# Editing a nanobody against an OmpR family regulator

How does a protein grip a surface crowded with carboxylates? These groups are costly to take out of water, and on this target, a DNA-binding response regulator of the OmpR family, they lie among exposed backbone and hydrophobic side chains.

The target sequence was: MRKTVLVVEDEFLIAMDLKLLLERHGWWVLGPAASVEEALALMDEELPAVAILDVTLRDGTVSLVAEALRAEDIPFVVASAYDKPEHVGGEILAGAPNVGKPTDQRLLLAALEQAIYRMNGTSLPLDP

The starting nanobody was: QGQLVESGGGLVQPGGSLRLSCADAGDINSRRLMAWYRQAPGKERELVARITYFGFTKYADFVKGRFTISRDNAKSTLYLQMNSLKPEDTAMYYCARRVPRGLGGNEYYWGQGTRVTVSA

Computed backbone of the complex, before any changes:
Amino acid sequence: MRKTVLVVEDEFLIAMDLKLLLERHGWWVLGPAASVEEALALMDEELPAVAILDVTLRDGTVSLVAEALRAEDIPFVVASAYDKPEHVGGEILAGAPNVGKPTDQRLLLAALEQAIYRMNGTSLPLDP
Amino acid sequence: QGQLVESGGGLVQPGGSLRLSCADAGDINSRRLMAWYRQAPGKERELVARITYFGFTKYADFVKGRFTISRDNAKSTLYLQMNSLKPEDTAMYYCARRVPRGLGGNEYYWGQGTRVTVSA
């Protein structure tokens, strides 16, 4: 029933702002995870419906997390200031929506909903 | 629509070994997390071991290094090597594939199971 989003972001204040925004809009937040290791551990216990990935983390780039998500057929969006995030975080990031940094809240929320619909092929009712 | 077929169960003496196999005939290129669960009579189904597509493993505490989970991604086959078997390992062993739920969380597709009996 709950929409679960994995947030992978190592900047504490950014991560907490995302968590609050997402919770206010009906998401259950898995994480936020500040490292590749933490993100993979969270996914090992519970799959999210979608993920938000910061391209660079303190223990490397997010590519291994992106590979794990694709292996489970879980969509993700990238939050990056880079024009071509795949040049920093690897080819696995190619084609993922980039919601930018700084991230527009409306754009992020829309991208997450669209990612779920596209991967699942499910139309969710509009919330009045 | 995937199909999981377990094999390799049987009767074995304490201290013996068995190798369980699970063929995933319905999803040749599955990249899902795979797991072995077991259920003894009158007990709840419990995790034995799980393995990601990339080879990351987790084992239940009772395994204590006696079992090894592995997978052959090219053959879509999951294995459980069970050594130093004890009577308390007697159970039905199930192969499981984790599938994503549409809104998040875990769901599992289960095989029919293979019986392991450890008896003097």

Every structure and every change in binding here was computed, not measured. Numbering runs sequentially along each chain.

The binder's CDR1 loop met target residues Ala71 to Asp73, CDR2 reached Asp44, Glu45 and the helix around Ala68, and CDR3 ran past Leu47 toward the target's N-terminus. Each round edited the parent sequence, meaning the best binder so far, and only edits that improved on it were kept.

## Round 1: Glycine in place of Pro100

Pro100, in CDR3, lightly touched the target's Leu47, Glu72 and Ile74. With glycine there, the complex was predicted to form far less readily. No reliable pose emerged. Proline restricts the backbone and glycine frees it, so the loop may have lost its shape.

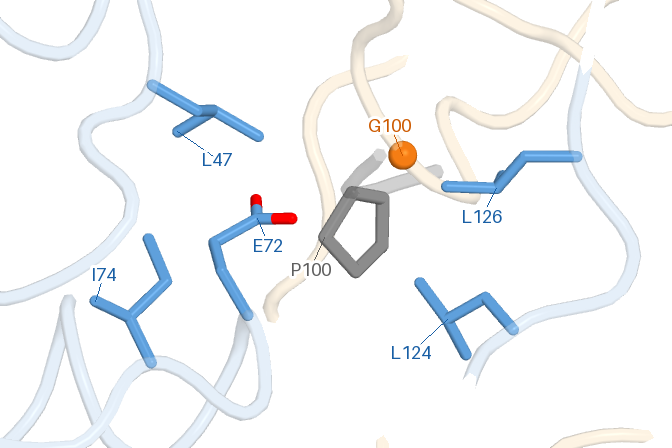
Glycine (orange) in place of Pro100 (gray), with target residues including Leu47, Glu72 and Ile74 in blue. The close-ups each come from a single predicted structure, whose polar contacts are dashed; the description keeps to bonds found in a majority of the models.

## Round 2: Alanine in place of Glu107

Glu107, in CDR3, made no lasting contact with the target. The binder bearing alanine outperformed the parent sequence in the prediction, and the edit was kept. Alanine made no lasting contact either, so contacts do not explain the gain. Shedding a negative charge may have helped against an acidic site.

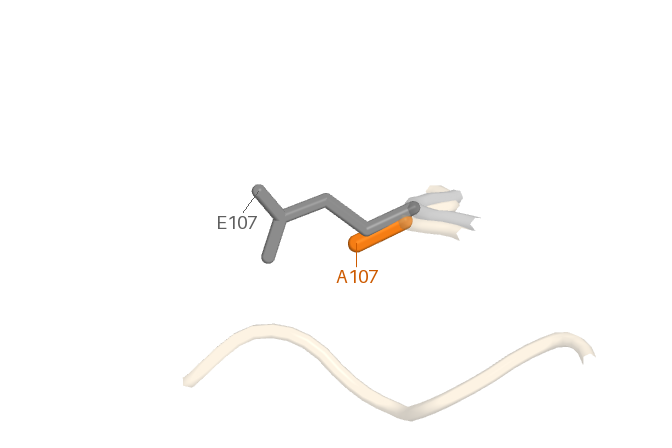
Alanine in place of Glu107, with no target residue near enough to draw.

## Round 3: Leucine in place of Arg98, methionine in place of Val99

In CDR3, Arg98 hydrogen-bonded to the target backbone at Met43 and Asp44, rested on Leu47 and formed a salt bridge with Glu72. Val99 grazed Leu47. Versus the parent sequence, this variant was expected to be much the weaker binder. Its placement was uncertain. Losing arginine's polar network was a plausible cause, though the edits were not separated.

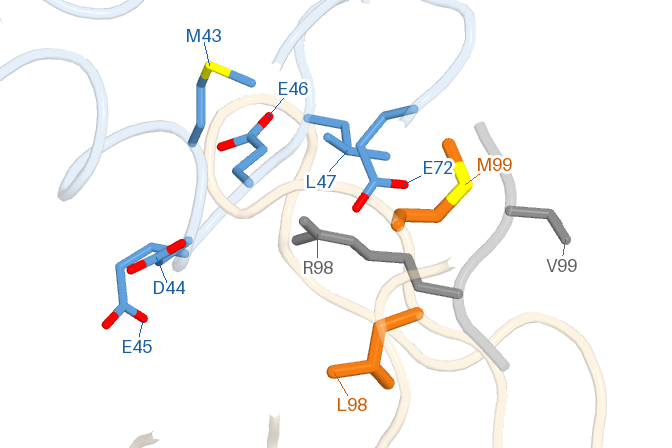
Leucine and methionine in place of Arg98 and Val99, overlaid on the parent pose near target Met43, Asp44, Leu47 and Glu72.

## Round 4: Threonine in place of Arg32

Arg32, in CDR1, paired with target Asp73 and hydrogen-bonded to the backbone of Glu72. Threonine was a large loss for predicted binding. No convincing complex formed, perhaps because a short, neutral side chain could not replace the salt bridge.

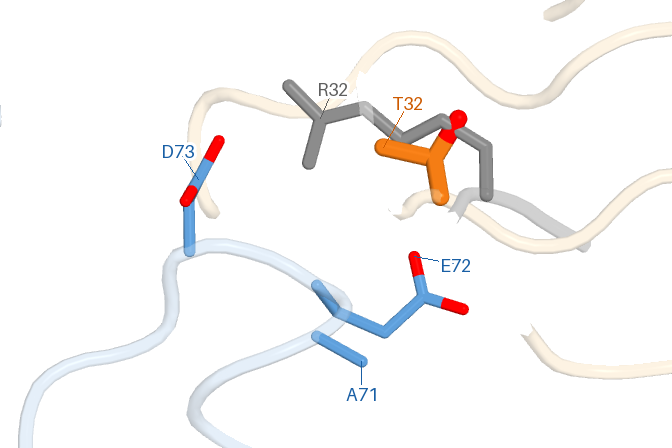
Threonine in place of Arg32, beside target Ala71, Glu72 and Asp73.

## Round 5: Serine in place of Gly102

Gly102, in CDR3, brushed the target's Ala49, Ile116, Met119 and Asn120. The serine variant showed reduced binding in the model. It had no dependable pose, and a side chain may have been hard to fit against that helix.

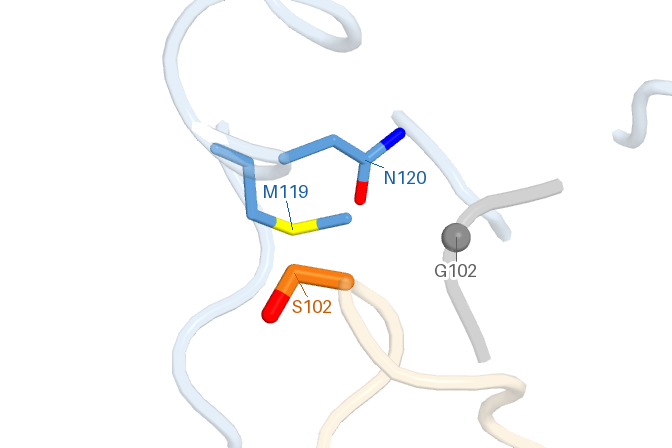
Serine in place of Gly102, overlaid on the parent pose near target Met119 and Asn120.

## Round 6: Lysine in place of Arg31, arginine in place of Gly105

Arg31, in CDR1, lay against target Ala71, while Gly105, in CDR3, shared a backbone hydrogen bond with target Leu47. With both edits, the complex was predicted to form much less readily. The pose was unresolved. Crowding at position 105 was possible, but either edit could have contributed.

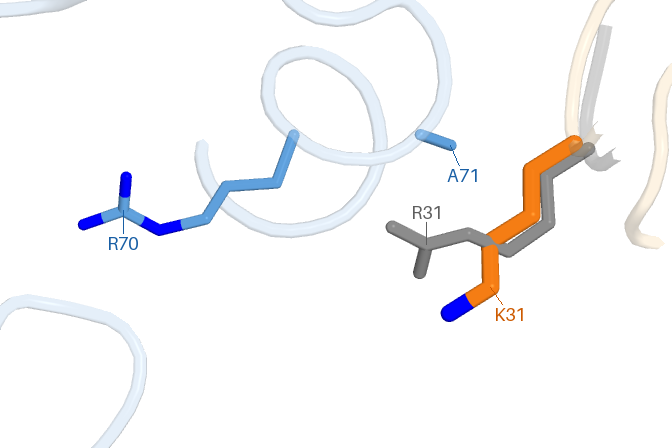
Lysine in place of Arg31, overlaid on the parent pose near target Arg70 and Ala71.

## Round 7: Glycine in place of Arg50

Arg50, in CDR2, pressed against target Asp44, hydrogen-bonded to its backbone and paired with Glu45. The binder bearing glycine fell far short of the parent sequence in the prediction. It found no clear pose, possibly because no side chain remained to meet this polar patch.

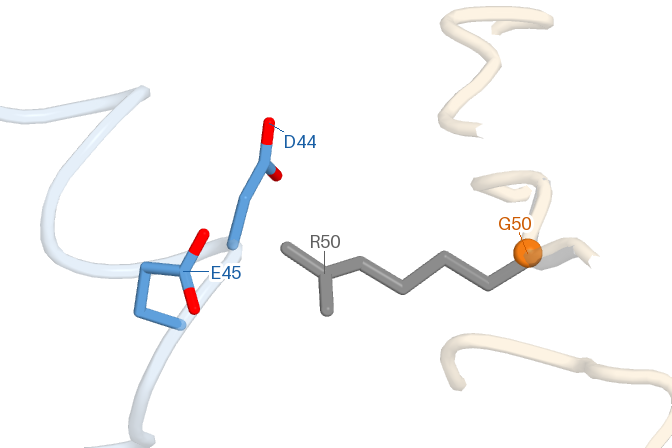
Glycine in place of Arg50, overlaid on the parent pose near target Asp44 and Glu45.

## Round 8: Methionine in place of Pro100

The binder's Pro100 sat at the edge of target Leu47, Glu72 and Ile74. Versus the parent sequence, the methionine variant was predicted to be the weaker binder. It could not be placed reliably. The loss was smaller than with glycine, suggesting that hydrophobic bulk only partly substituted for the ring.

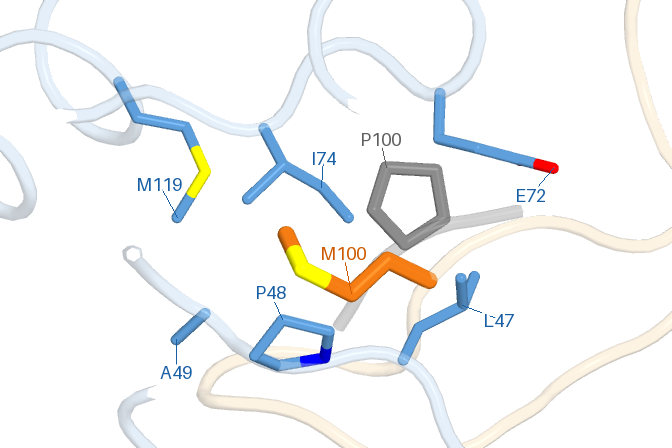
Methionine in place of Pro100, near target Leu47, Ile74 and Met119.

## Round 9: Asparagine in place of Gly105

The binder's Gly105 met target Leu47 backbone to backbone. Asparagine was a large loss for computed binding. No trustworthy pose remained. So close an approach may require glycine's small size or its unusual backbone angles.

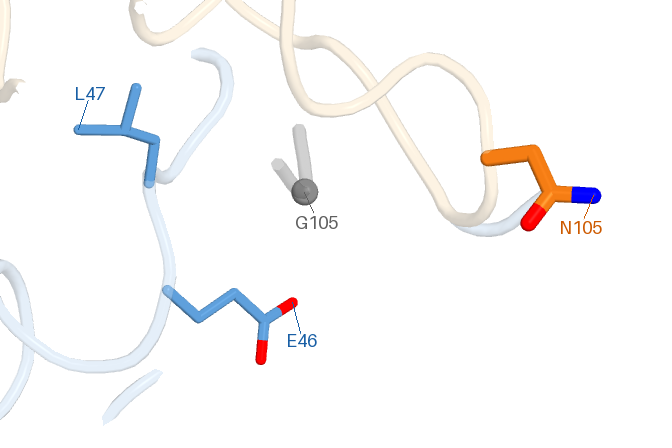
Asparagine in place of Gly105, overlaid on the parent pose near target Glu46 and Leu47.

## Round 10: Isoleucine in place of Arg50, alanine in place of Gly104

Arg50 engaged target Asp44 and Glu45, and Gly104, in CDR3, skimmed target Thr4, Leu47, Pro48 and Ala49. The variant showed sharply reduced binding in the model. Its contacts were uncertain. Isoleucine offers carboxylates no polar partner and alanine might have cramped the loop, but their effects could not be separated.

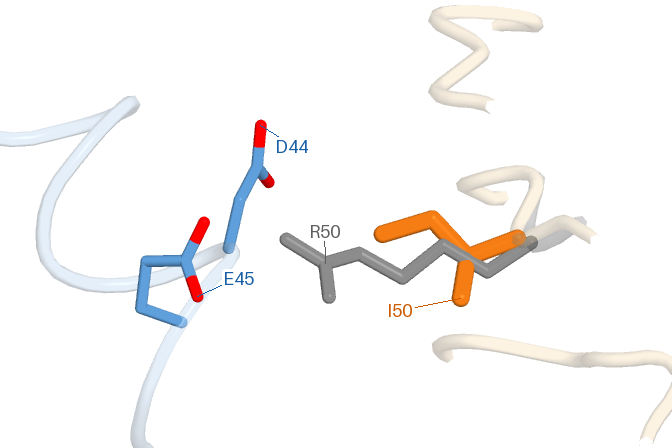
Isoleucine in place of Arg50, overlaid on the parent pose near target Asp44 and Glu45.

## Round 11: Phenylalanine in place of Val99, tryptophan in place of Gly105

Both original CDR3 residues met target Leu47, Val99 glancingly and Gly105 through its backbone. With the two aromatics, the complex was expected to form far less readily. No pose stood out. Bulk at position 105 could have sufficed, given the asparagine result, leaving phenylalanine's share unknown.

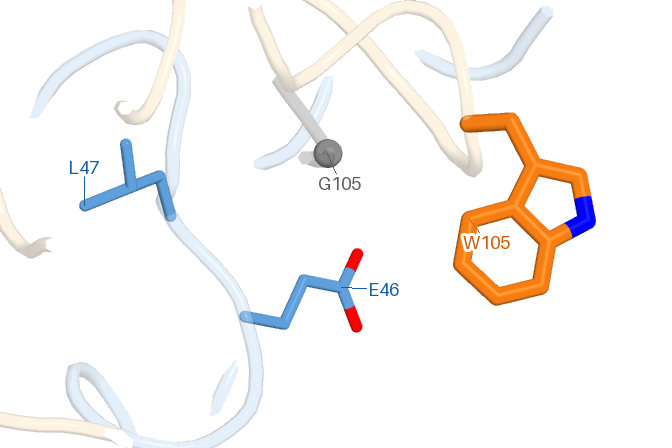
Tryptophan in place of Gly105, overlaid on the parent pose near target Glu46 and Leu47.

## Round 12: Alanine in place of Arg50

The binder's Arg50 spanned target Asp44 and Glu45. The binder bearing alanine greatly underperformed the parent sequence in the prediction. It lacked a settled pose, and a methyl group presumably offered too little reach and polarity.

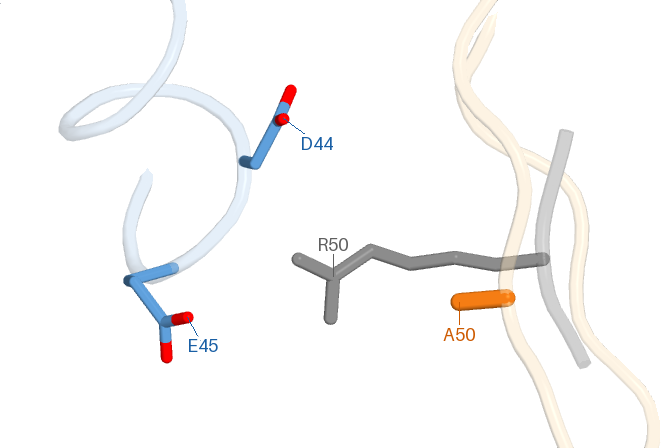
Alanine in place of Arg50, beside target Asp44 and Glu45.

## Round 13: Tyrosine in place of Gly102

Gly102 lay lightly against target Ala49, Ile116, Met119 and Asn120. Versus the parent sequence, the tyrosine variant was modelled as the weaker binder.

The pose shifted, leaving tyrosine just grazing target Met1. The binder's Arg32 gained a salt bridge to Glu72, while its Phe56 and Arg101 settled against Leu64 and Met1. In exchange, its Phe54 and Leu103 lost their packing with Ala71 and Met1, and Arg98 lost its hydrogen bond to Asp44. As with serine, there seemed to be little room for a side chain.

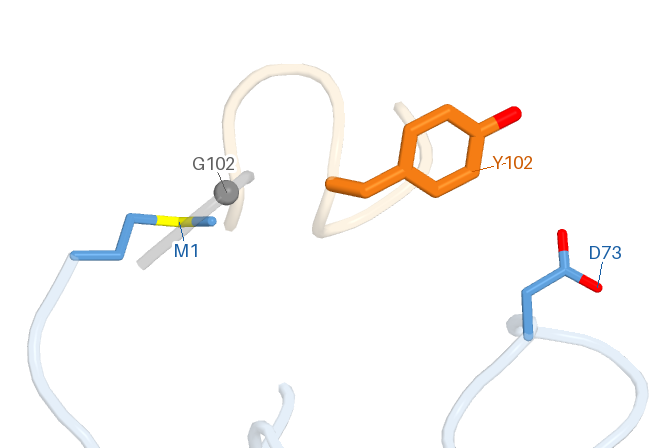
Tyrosine in place of Gly102, with the parent binder overlaid on the new pose near target Met1 and Asp73.

## Round 14: Tyrosine in place of Arg32, tryptophan in place of Arg98

These arginines paired with target Asp73 and Glu72, respectively, and both hydrogen-bonded to target backbone. The double edit was a large loss for predicted binding. No credible pose appeared. Neither aromatic could supply a salt bridge, a likely reason, although neither was tested alone.

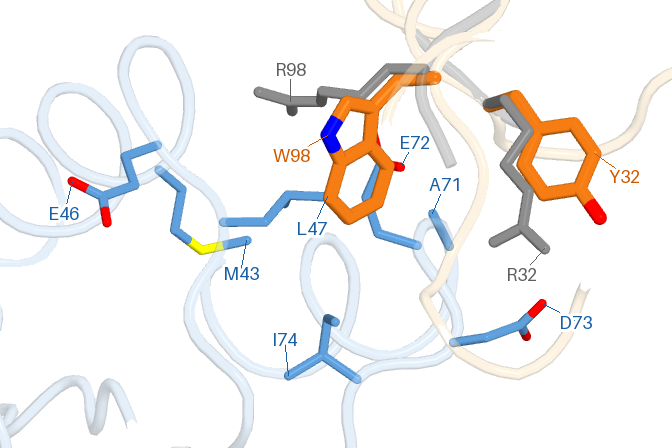
Tyrosine and tryptophan in place of Arg32 and Arg98, overlaid on the parent pose near target Met43, Leu47, Glu72 and Asp73.

## Round 15: Lysine in place of Arg32, histidine in place of Arg50

Arg32 held target Glu72 and Asp73, and Arg50 held target Asp44 and Glu45. The variant showed improved binding in the model and became the parent sequence.

Lys32 kept the salt bridge to Asp73 and leaned on Glu72. His50 stayed against Asp44, without arginine's hydrogen bond or salt bridge. Position 50 therefore seemed to need a sizeable polar group more than an ion pair. The contacts did not clearly explain the gain, and neither edit could take sole credit.

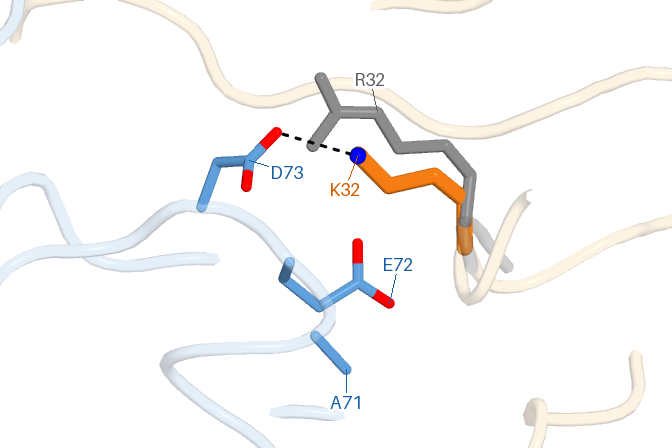
Lysine in place of Arg32, beside target Ala71, Glu72 and Asp73.

## Round 16: Arginine in place of Phe56

Phe56, in CDR2, scarcely reached target Asp44. With arginine there, the complex was predicted to form far more readily, and the edit was carried forward. Arg56 made salt bridges with target Glu37 and Asp44 and lay along Leu40 and Asp44. It probably suited this helix because its charged tip could join the carboxylates while its aliphatic stem covered the leucine between them.

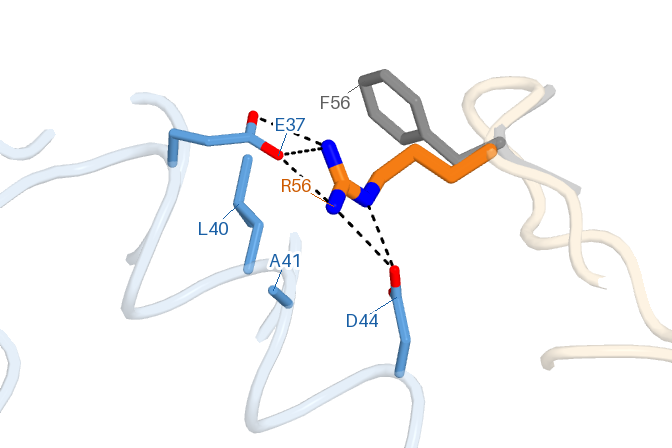
Arginine in place of Phe56, beside target Glu37, Leu40, Ala41 and Asp44.

## Round 17: Aspartate in place of Gly104

Gly104 made faint contact with target Thr4, Leu47, Pro48 and Ala49. The aspartate variant showed greatly reduced binding in the prediction.

Asp104 only brushed target Met1. The binder's Arg101 paired with target Glu46 but approached the like-charged Arg2. Its Pro100 lost packing against Leu47 and Ile74, as did its Leu103 against Met1. A charged side chain in this tight spot apparently displaced the loop.

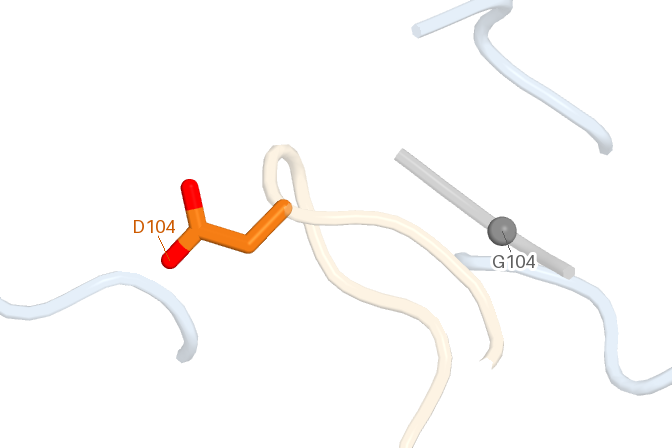
Aspartate in place of Gly104, with the parent binder overlaid on the new pose and no target residue near enough to draw.

## The edits taken together

The best design came from round 16 and carried lysine in place of Arg32, histidine in place of Arg50, arginine in place of Phe56 and alanine in place of Glu107. Its predicted binding was far better than the starting nanobody's, and its interface was modelled with confidence.

Its sequence was: QGQLVESGGGLVQPGGSLRLSCADAGDINSRKLMAWYRQAPGKERELVAHITYFGRTKYADFVKGRFTISRDNAKSTLYLQMNSLKPEDTAMYYCARRVPRGLGGNAYYWGQGTRVTVSA

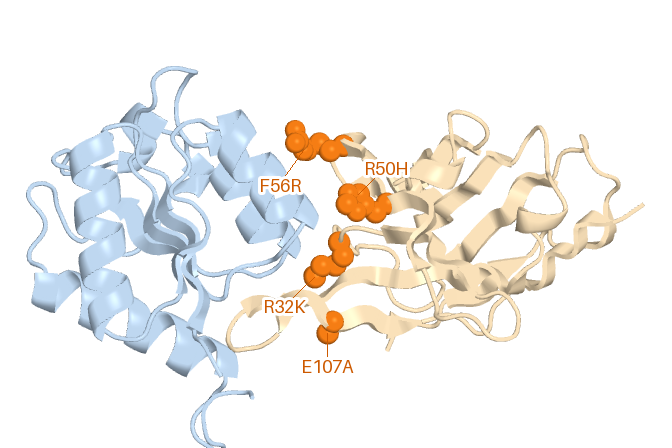
The final complex, with the target pale blue, the binder pale orange and the edited side chains as orange spheres.

The predictions favored positive binder side chains facing the target's acids: Lys32 at Asp73, Arg56 at Glu37 and Asp44, and Arg98 at Glu72. Position 50 accommodated histidine or arginine, and neutral alanine was preferred to glutamate at 107. The binder's Leu33, Phe54, Lys58, Leu103 and Asn106 also carried contacts but were never varied.

In CDR3, the predictions favored a compact loop, with proline at 100 against target Leu47, Ile74 and Met119, and glycines at 102, 104 and 105 allowing a close approach. They argued against adding side chains at those glycines, shrinking position 50 to alanine or glycine, and removing the positive charge at 32 or, on the evidence of paired edits, at 98.